Interviewer: The target is a bacterial CopZ zinc binding domain-containing protein: MSQFKTCPACGKIWLLRENFLKDAELSLVGYNVNFKQLELGLFLFNHTCGTTLAIPAGQFFDMYRGTIPAERMTDTPYCERHCKFQEDLSRCPVPCECAFVREIIQIIRNYPRGQRDLAPQG

The starting nanobody, numbered sequentially along its chain, is: QVQLVESGGGLVQAGGSLRLSCAASGSNFEIYKAGWYRQAPGKQRELVAAIFSTGIILYADSVKGRFTLSRDNAKNTVYLQMNSLKPEDTAVYYCNVRSDRTYWGQGTQVTVSS

Co-folded model of the target and the binder:
């Protein structure tokens, strides 16, 4: 049985990607773009144990459902340079080939894992 | 330098099938991504399907389940099998290869009649 991820610091195991995405102990804090190979860019997650976990962005590509433009807008005047900063998790509003990865970031950020604080039920 | 040779387009009735081929050739190149984009009149060129060097395949939502991308690494060739074609699939289809830079084929017309 292969695991999706194991924390090298504390040993916690996430068997499935869904387990990882649902886990409130993780927060997405960064994205290191690989402009040559977008699938090898790294999503960075802080874990409550104190370590940061890196996962190739390509492991989440199947979550995207939209269109992907053909043009790379990197280094053009139209680029807002979100991809130049690791901590920038913003959407890219420009019709750039890279923009779909930032939509995946939103899917991950909004994944239902911060819901543990639901009000007590009667 | 990479050169791309496309084939397989044409006219087909709705519900029909076509298979596109794209052969990449050149010297001293490594392919990081290969696949197909399409462009309908008045629209932006958009991804249809791509295969990455890791084996990950990404499909446009509108073609999922109908189109299958495959590659033959020995021939540096990618194939797009297009089944259950619809009139909205009508477009010029462009082979795309990312290596040291992005390379494009000349495009092949696919026309799906009702």
């Amino acid at each position: 049985m292969s695991q999706f991820k194991t924390c090298p610091a504390c040993g916690k195991i996430w068997l499935l990607r869904e387990n990882f995405l649902k886990d409130a102990e993780l927060s997405l804090v960064g994205y290191n773009v690989n402009f040559k190979q977008l699938e090898l860019g790294l999503f960075l997650f802080n874990h409550t144990c104190g370590t940061t976990l890196a996962i190739p962005a390509g492991q989440f590509f199947d979550m995207y459902r939209g269109t992907i433009p053909a043009e790379r807008m990197t280094d053009t005047p139209y680029c807002e340079r979100h991809c130049k900063f690791q901590e920038d998790l913003s959407r890219c509003p420009v019709p750039c080939e890279c923009a779909f990865v930032r939509e995946i970031i939103q899917i991950i950020r909004n994944y239902p894992r911060g819901q543990r604080d639901l009000a007590p039920q009667g | 330098q990479v050169q791309l040779v496309e084939s397989g387009g044409g006219l087909v009735q709705a519900g029909g099938s076509l298979r596109l081929s794209c052969a990449a050739s050149g010297s001293n190149f490594e392919i990081y991504k290969a696949g197909w984009y399409r462009q309908a009149p008045g629209k932006q060129r958009e991804l249809v399907a791509a295969i990455f060097s890791t084996g990950i395949i990404l499909y446009a939502d509108s073609v999922k389940g109908r189109f299958t991308l495959s590659r033959d690494n020995a021939k540096n060739t990618v194939y797009l099998q297009m089944n259950s074609l619809k009139p909205e699939d009508t477009a010029v289809y462009y082979c795309n290869v990312r290596s040291d830079r992005t390379y494009w084929g000349q495009g092949t017309q696919v026309t799906v009649s009702s």

Designer: Every structure and binding outcome here is a computed prediction, not a measurement.

Interviewer: A colleague thinks the first round, Y32T+R98W in the binder, weakens binding. Is that true?

Designer: Yes, predicted binding falls sharply. In CDR1, Y32 hydrogen-bonds to target K36 and rests against K36 and Q37; the smaller threonine keeps only Q37. In CDR3, tryptophan reaches target K36 and R72 but gives up R98's salt bridge to target E97. Either loss could matter, and the starting design remains the running best.

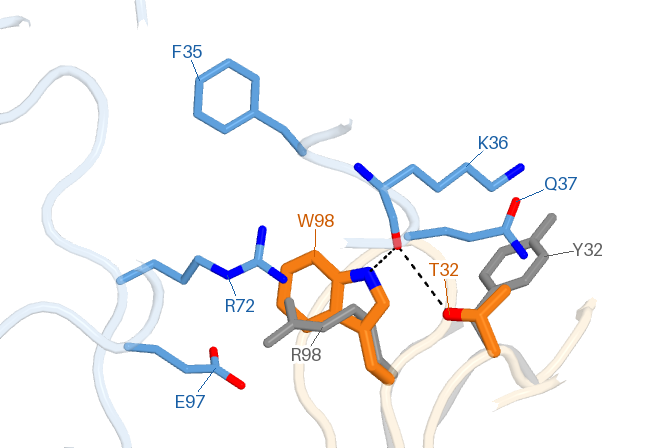
Y32T+R98W near target K36, Q37, R72 and E97, with old side chains gray, new ones orange and target residues blue. In every panel, a dashed line is a polar contact in that particular model; only those that persist from model to model count as bonds in the text.

Interviewer: Does F52K+R98K bind less or more avidly than the running best?

Designer: Far less avidly, by prediction, with no reliable placement on the target. F52 in CDR2 lies against target E39 and F61. Lysine preserves the charge at 98, so I suspect the loss of the ring at 52, though the swaps aren't separated.

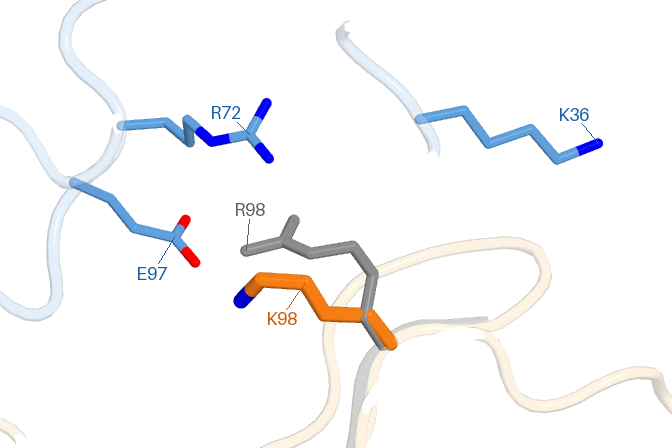
R98K near target K36, R72 and E97, with the variant laid onto the earlier design's pose.

Interviewer: Would Y32G+F52D be a step backward?

Designer: Yes, a large predicted one, and the binding position becomes uncertain. Glycine removes the side chain that meets target K36 and Q37, while aspartate replaces another ring with negative charge, probably unwelcome beside target E39.

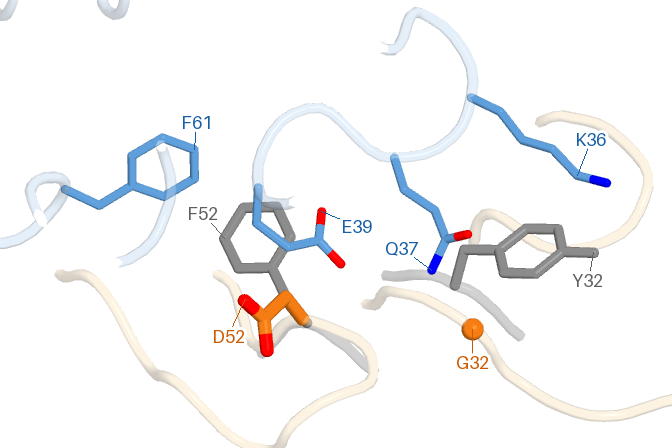
Y32G+F52D near target K36, Q37, E39 and F61, with the variant laid onto the earlier design's pose.

Interviewer: Which better describes S53D: a stronger binder than the running best, or a weaker one?

Designer: A much weaker one, computationally, without a trustworthy docking. S53 in CDR2 hydrogen-bonds to target Q37 and E39. Aspartate normally cannot donate a side-chain hydrogen bond, and it likely repels that glutamate.

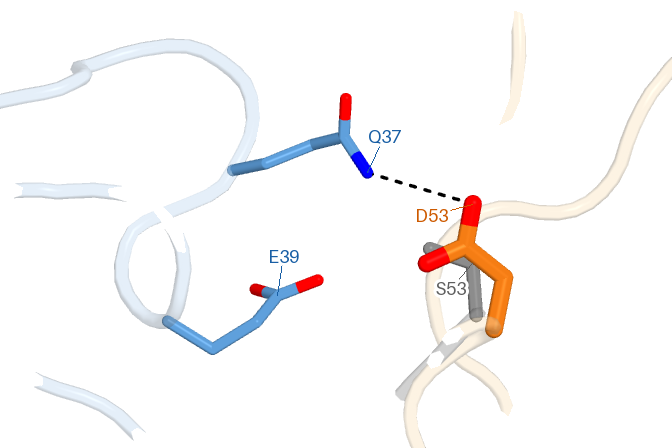
S53D beside target Q37 and E39.

Interviewer: How does I56R+L58R affect recognition of the target?

Designer: Predicted recognition suffers badly, and no convincing complex emerges. In CDR2, I56 touches target G58, and L58 sits against target I68 and F100. Long, charged side chains presumably suit this largely nonpolar surface poorly.

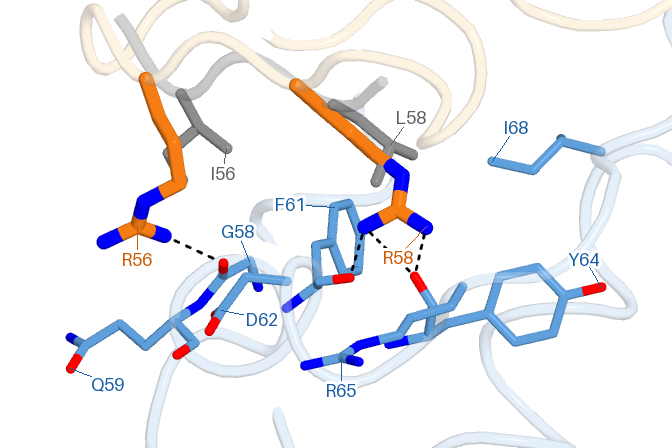
I56R+L58R near target G58, F61, D62, R65 and I68.

Interviewer: My colleague expects L58V+R98T to bind more poorly than the running best. Do you agree?

Designer: Yes, it is predicted to be weaker. The shorter valine touches target F61 but loses I68 and F100. Threonine at 98 drops the salt bridge to target E97 and finds no lasting partner. Lost reach at either position could explain it.

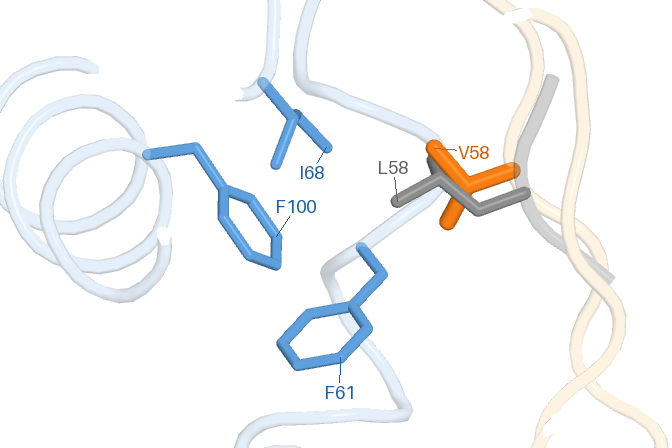
L58V beside target F61, I68 and F100.

Interviewer: And is L58I less avid or more?

Designer: More avid, in the prediction, so it becomes the running best. Isoleucine keeps target I68 and F100 and adds F61. Binder I56 also gains F61, and T54 gains a backbone hydrogen bond with target E39, although framework R45 stops resting against target A70. With size and hydrophobicity unchanged, the earlier branching of isoleucine probably just fits this patch better.

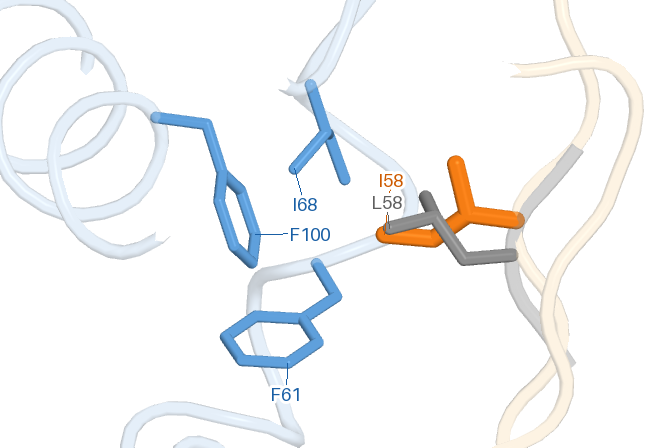
L58I beside target F61, I68 and F100.

Interviewer: Would Y32F+F52Q set the binder back?

Designer: Yes, modelled binding worsens greatly, leaving no dependable pose. Phenylalanine keeps a ring available for target K36 and Q37, whereas glutamine puts a flexible, polar group where F52 meets target E39 and F61. The latter looks more disruptive, but that is an inference.

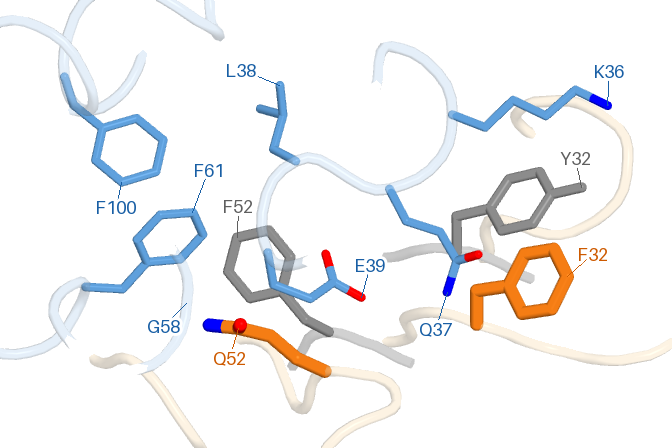
Y32F+F52Q near target K36, Q37, E39 and F61.

Interviewer: Is F52Y+R98K a stronger binder than the running best, or a weaker one?

Designer: A weaker one, as predicted. Tyrosine still meets target E39 and F61, and lysine forms a salt bridge to target E97, which R98 lacks in the running best. The framework gains backbone hydrogen bonds with target I68 and A70, but binder T54 loses its hydrogen bonds to E39, and K33 no longer lies against E97. Those losses may outweigh the gains; neither swap can be singled out.

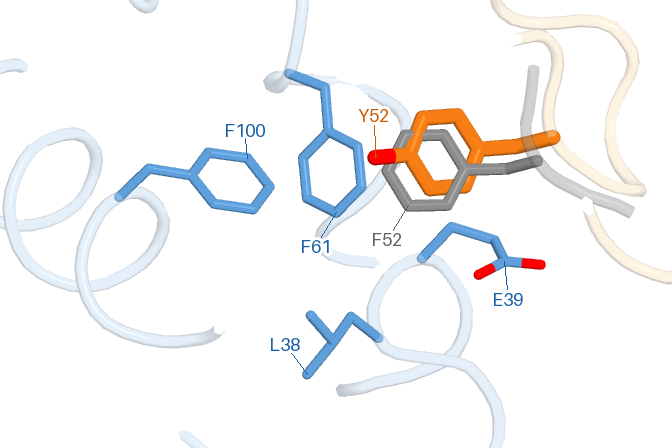
F52Y beside target L38, E39, F61 and F100.

Interviewer: What does K33T+T102S do to recognition?

Designer: Computed recognition suffers heavily. K33 in CDR1 lies along target E97 and forms a salt bridge with it; threonine only brushes target E39. Binder R98 takes up the bridge, but Y32 loses target K36 and Q37. In CDR3, T102 merely grazes target A70 and E71, and serine holds no contact, so losing the lysine seems the likelier cause.

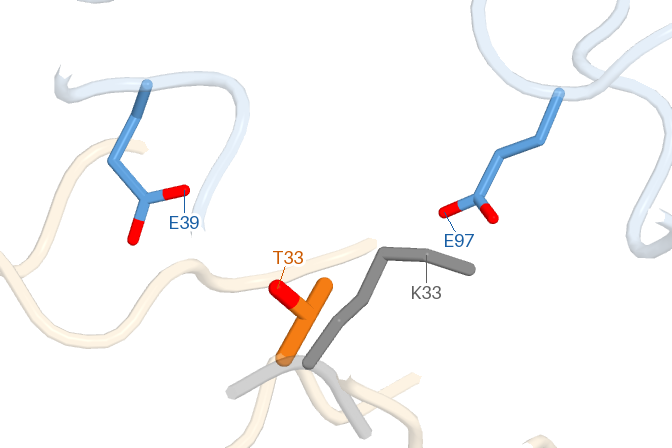
K33T near target E39 and E97.

Interviewer: Is my colleague right that F52K+I58A binds more poorly than the running best?

Designer: Yes, far more poorly in the prediction, which cannot place it with confidence. Both original side chains touch target F61, and I58 also covers I68 and F100. A charged lysine and a tiny alanine probably leave that hydrophobic patch without a good partner.

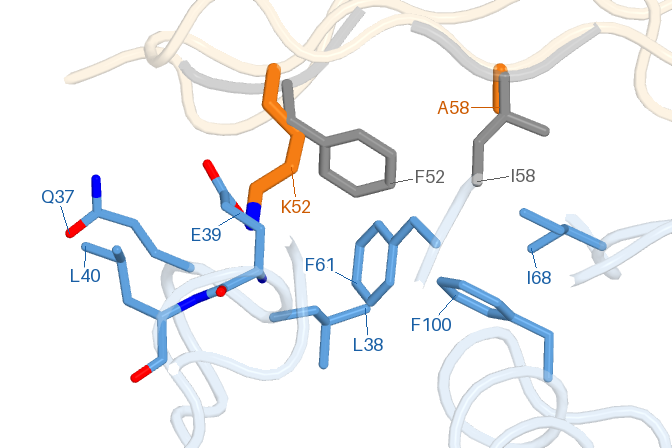
F52K+I58A near target E39, F61, I68 and F100, with the variant laid onto the earlier design's pose.

Interviewer: Does S53M+T54S bind less or more avidly?

Designer: It is expected to bind more avidly, and both swaps join L58I in the running best. Methionine trades serine's side-chain hydrogen bonds for close contact with target Q37, keeping the backbone hydrogen bond with E39. S54 retains threonine's hydrogen bonds to E39 while letting go of target L40. Binder T102 also gains a hydrogen bond to target A70's backbone and contact with E71. So 53 needs no hydroxyl, though the credit belongs to the pair.

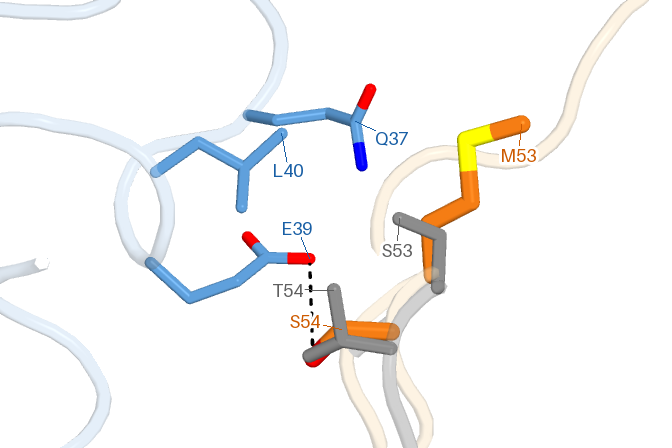
S53M+T54S beside target Q37, E39 and L40.

Interviewer: Would R98I+T102G be a step backward?

Designer: Yes, predicted binding drops steeply. R98 rests against target R72 despite their like charges, and T102 engages target A70 and E71. Neither replacement keeps a stable contact. Framework hydrogen bonds with target T67 and I68 also disappear, suggesting that the damage spreads beyond CDR3.

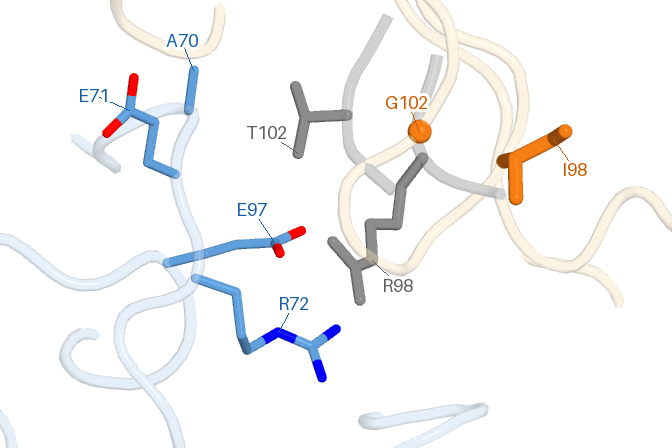
R98I+T102G near target A70, E71, R72 and E97.

Interviewer: Which describes Y32W+I58W: stronger than the running best, or weaker?

Designer: Stronger, by prediction, and both swaps are carried forward. W32 keeps target K36 but releases Q37, while binder E30 gains a salt bridge to K36 and M53 comes against it too. W58 leaves target F61 and F100, keeps I68, and reaches Y64, touching it and hydrogen-bonding to its backbone. Tryptophan offers a broad surface plus a hydrogen-bond donor, which may explain the gain, but neither swap is isolated.

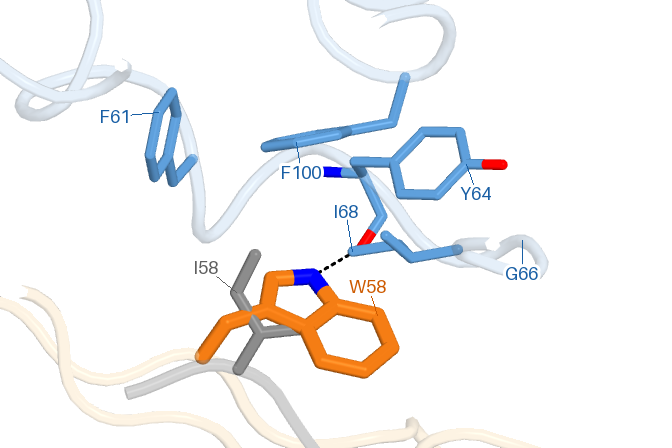
I58W near target F61, Y64, I68 and F100.

Interviewer: How does S54Y change recognition?

Designer: Modelled recognition deteriorates greatly, and the binder shifts position. Serine's hydrogen bonds to target E39 vanish as tyrosine settles against target L40, P56 and Q59. The salt bridge from binder E30 to target K36 also breaks. Tyrosine has a hydroxyl too, but probably carries it too far out to serve E39 as serine and threonine do.

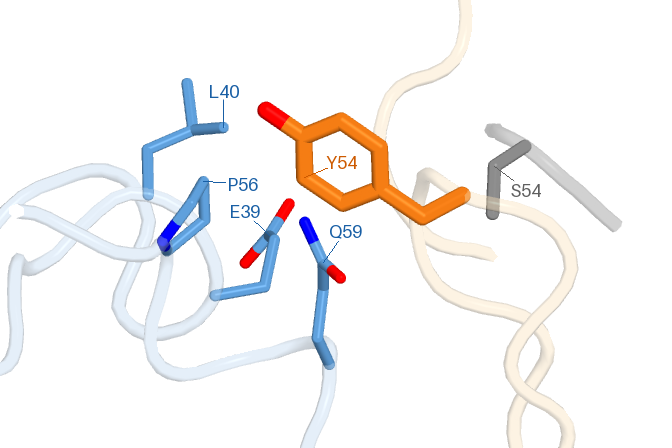
S54Y near target E39, L40, P56 and Q59, with the old binder laid onto the new pose.

Interviewer: My colleague suspects W32Q binds more poorly than the running best. Does it?

Designer: Yes, predicted binding declines. Glutamine still touches target K36, but binder M53 loses that lysine, and R98 no longer rests against target R72 or hydrogen-bonds to A70's backbone. The large ring may therefore help position its neighbours as well as making its own contact.

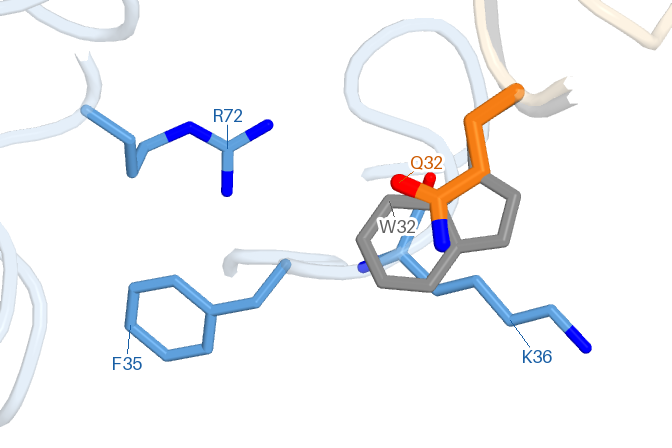
W32Q near target F35, K36 and R72.

Interviewer: Is R98I+T102W less avid or more?

Designer: Far less avid, according to the prediction, with no settled binding position. In the running best, R98 forms a salt bridge to target E97, hydrogen-bonds to A70's backbone and lies against R72. Isoleucine can supply neither polar interaction. T102 only skims target A70 and E71, and tryptophan might crowd that spot, so the cause remains uncertain.

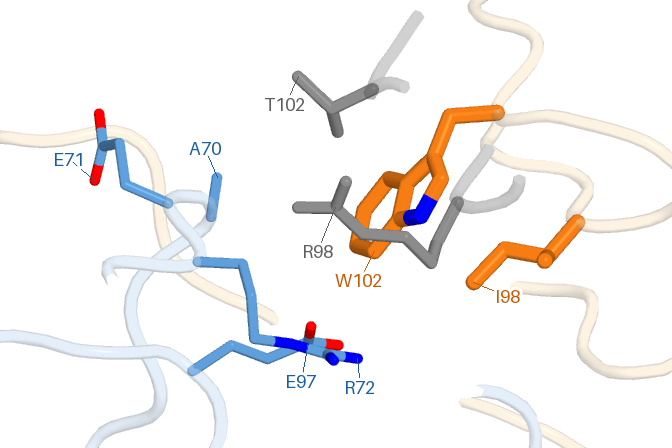
R98I+T102W near target A70, E71, R72 and E97.

Interviewer: Would F52V be a step backward?

Designer: Yes, a large one in predicted binding, and the complex cannot be modelled reliably. Valine is hydrophobic but probably too short to replace the ring against target E39 and F61. Because this swap comes alone, it shows that hydrophobicity by itself is insufficient at 52.

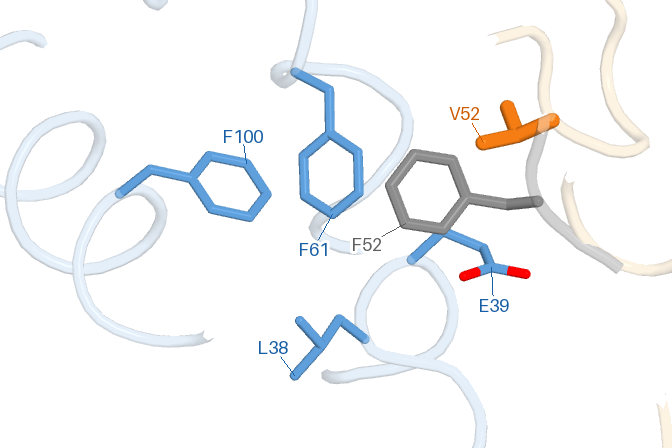
F52V beside target L38, E39, F61 and F100.

Interviewer: Which design is best overall?

Designer: The one carrying Y32W+S53M+T54S+L58W relative to the start. It is predicted to bind far better than the starting nanobody, with a confidently modelled interface. Its sequence is: QVQLVESGGGLVQAGGSLRLSCAASGSNFEIWKAGWYRQAPGKQRELVAAIFMSGIIWYADSVKGRFTLSRDNAKNTVYLQMNSLKPEDTAVYYCNVRSDRTYWGQGTQVTVSS

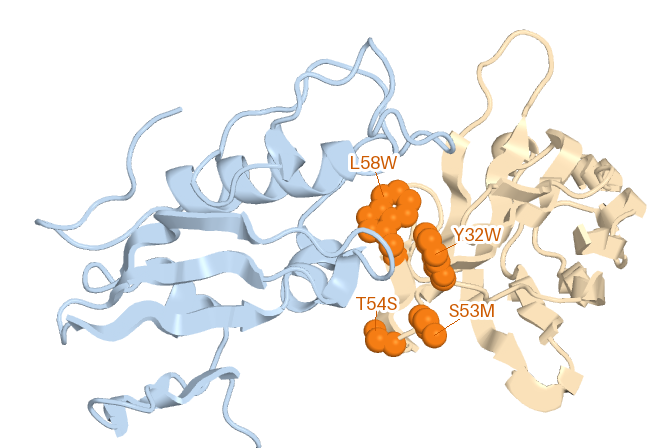
The whole final complex, with the target pale blue, the binder pale orange and side chains that differ from the start as orange spheres.

Interviewer: What does this target want from a binder?

Designer: In CDR2, the predictions favor phenylalanine at 52 against target E39 and F61, and a small hydroxyl-bearing residue at 54 to hydrogen-bond with E39. Methionine suits 53, beside target K36 and Q37. Position 58 does well with a substantial hydrophobic side chain against target I68: isoleucine improves on leucine, and tryptophan, paired with W32, reaches target Y64.

In CDR1, they favor a large aromatic at 32 against target K36, with E30 supplying an opposite charge. Binder K33 and R98 both pair with target E97, and every variant replacing either fares worse, though always alongside another swap. The framework contributes too: Y37, L47 and W104 meet the target loop around I68 and A70, and D61 forms a salt bridge to target R65.

The clearest things to avoid are negative charge at 53, a bulky ring at 54, and giving up the rings at 32 or 52. The paired swaps also argue, less directly, against charging the hydrophobic positions 56 and 58 or shortening 58.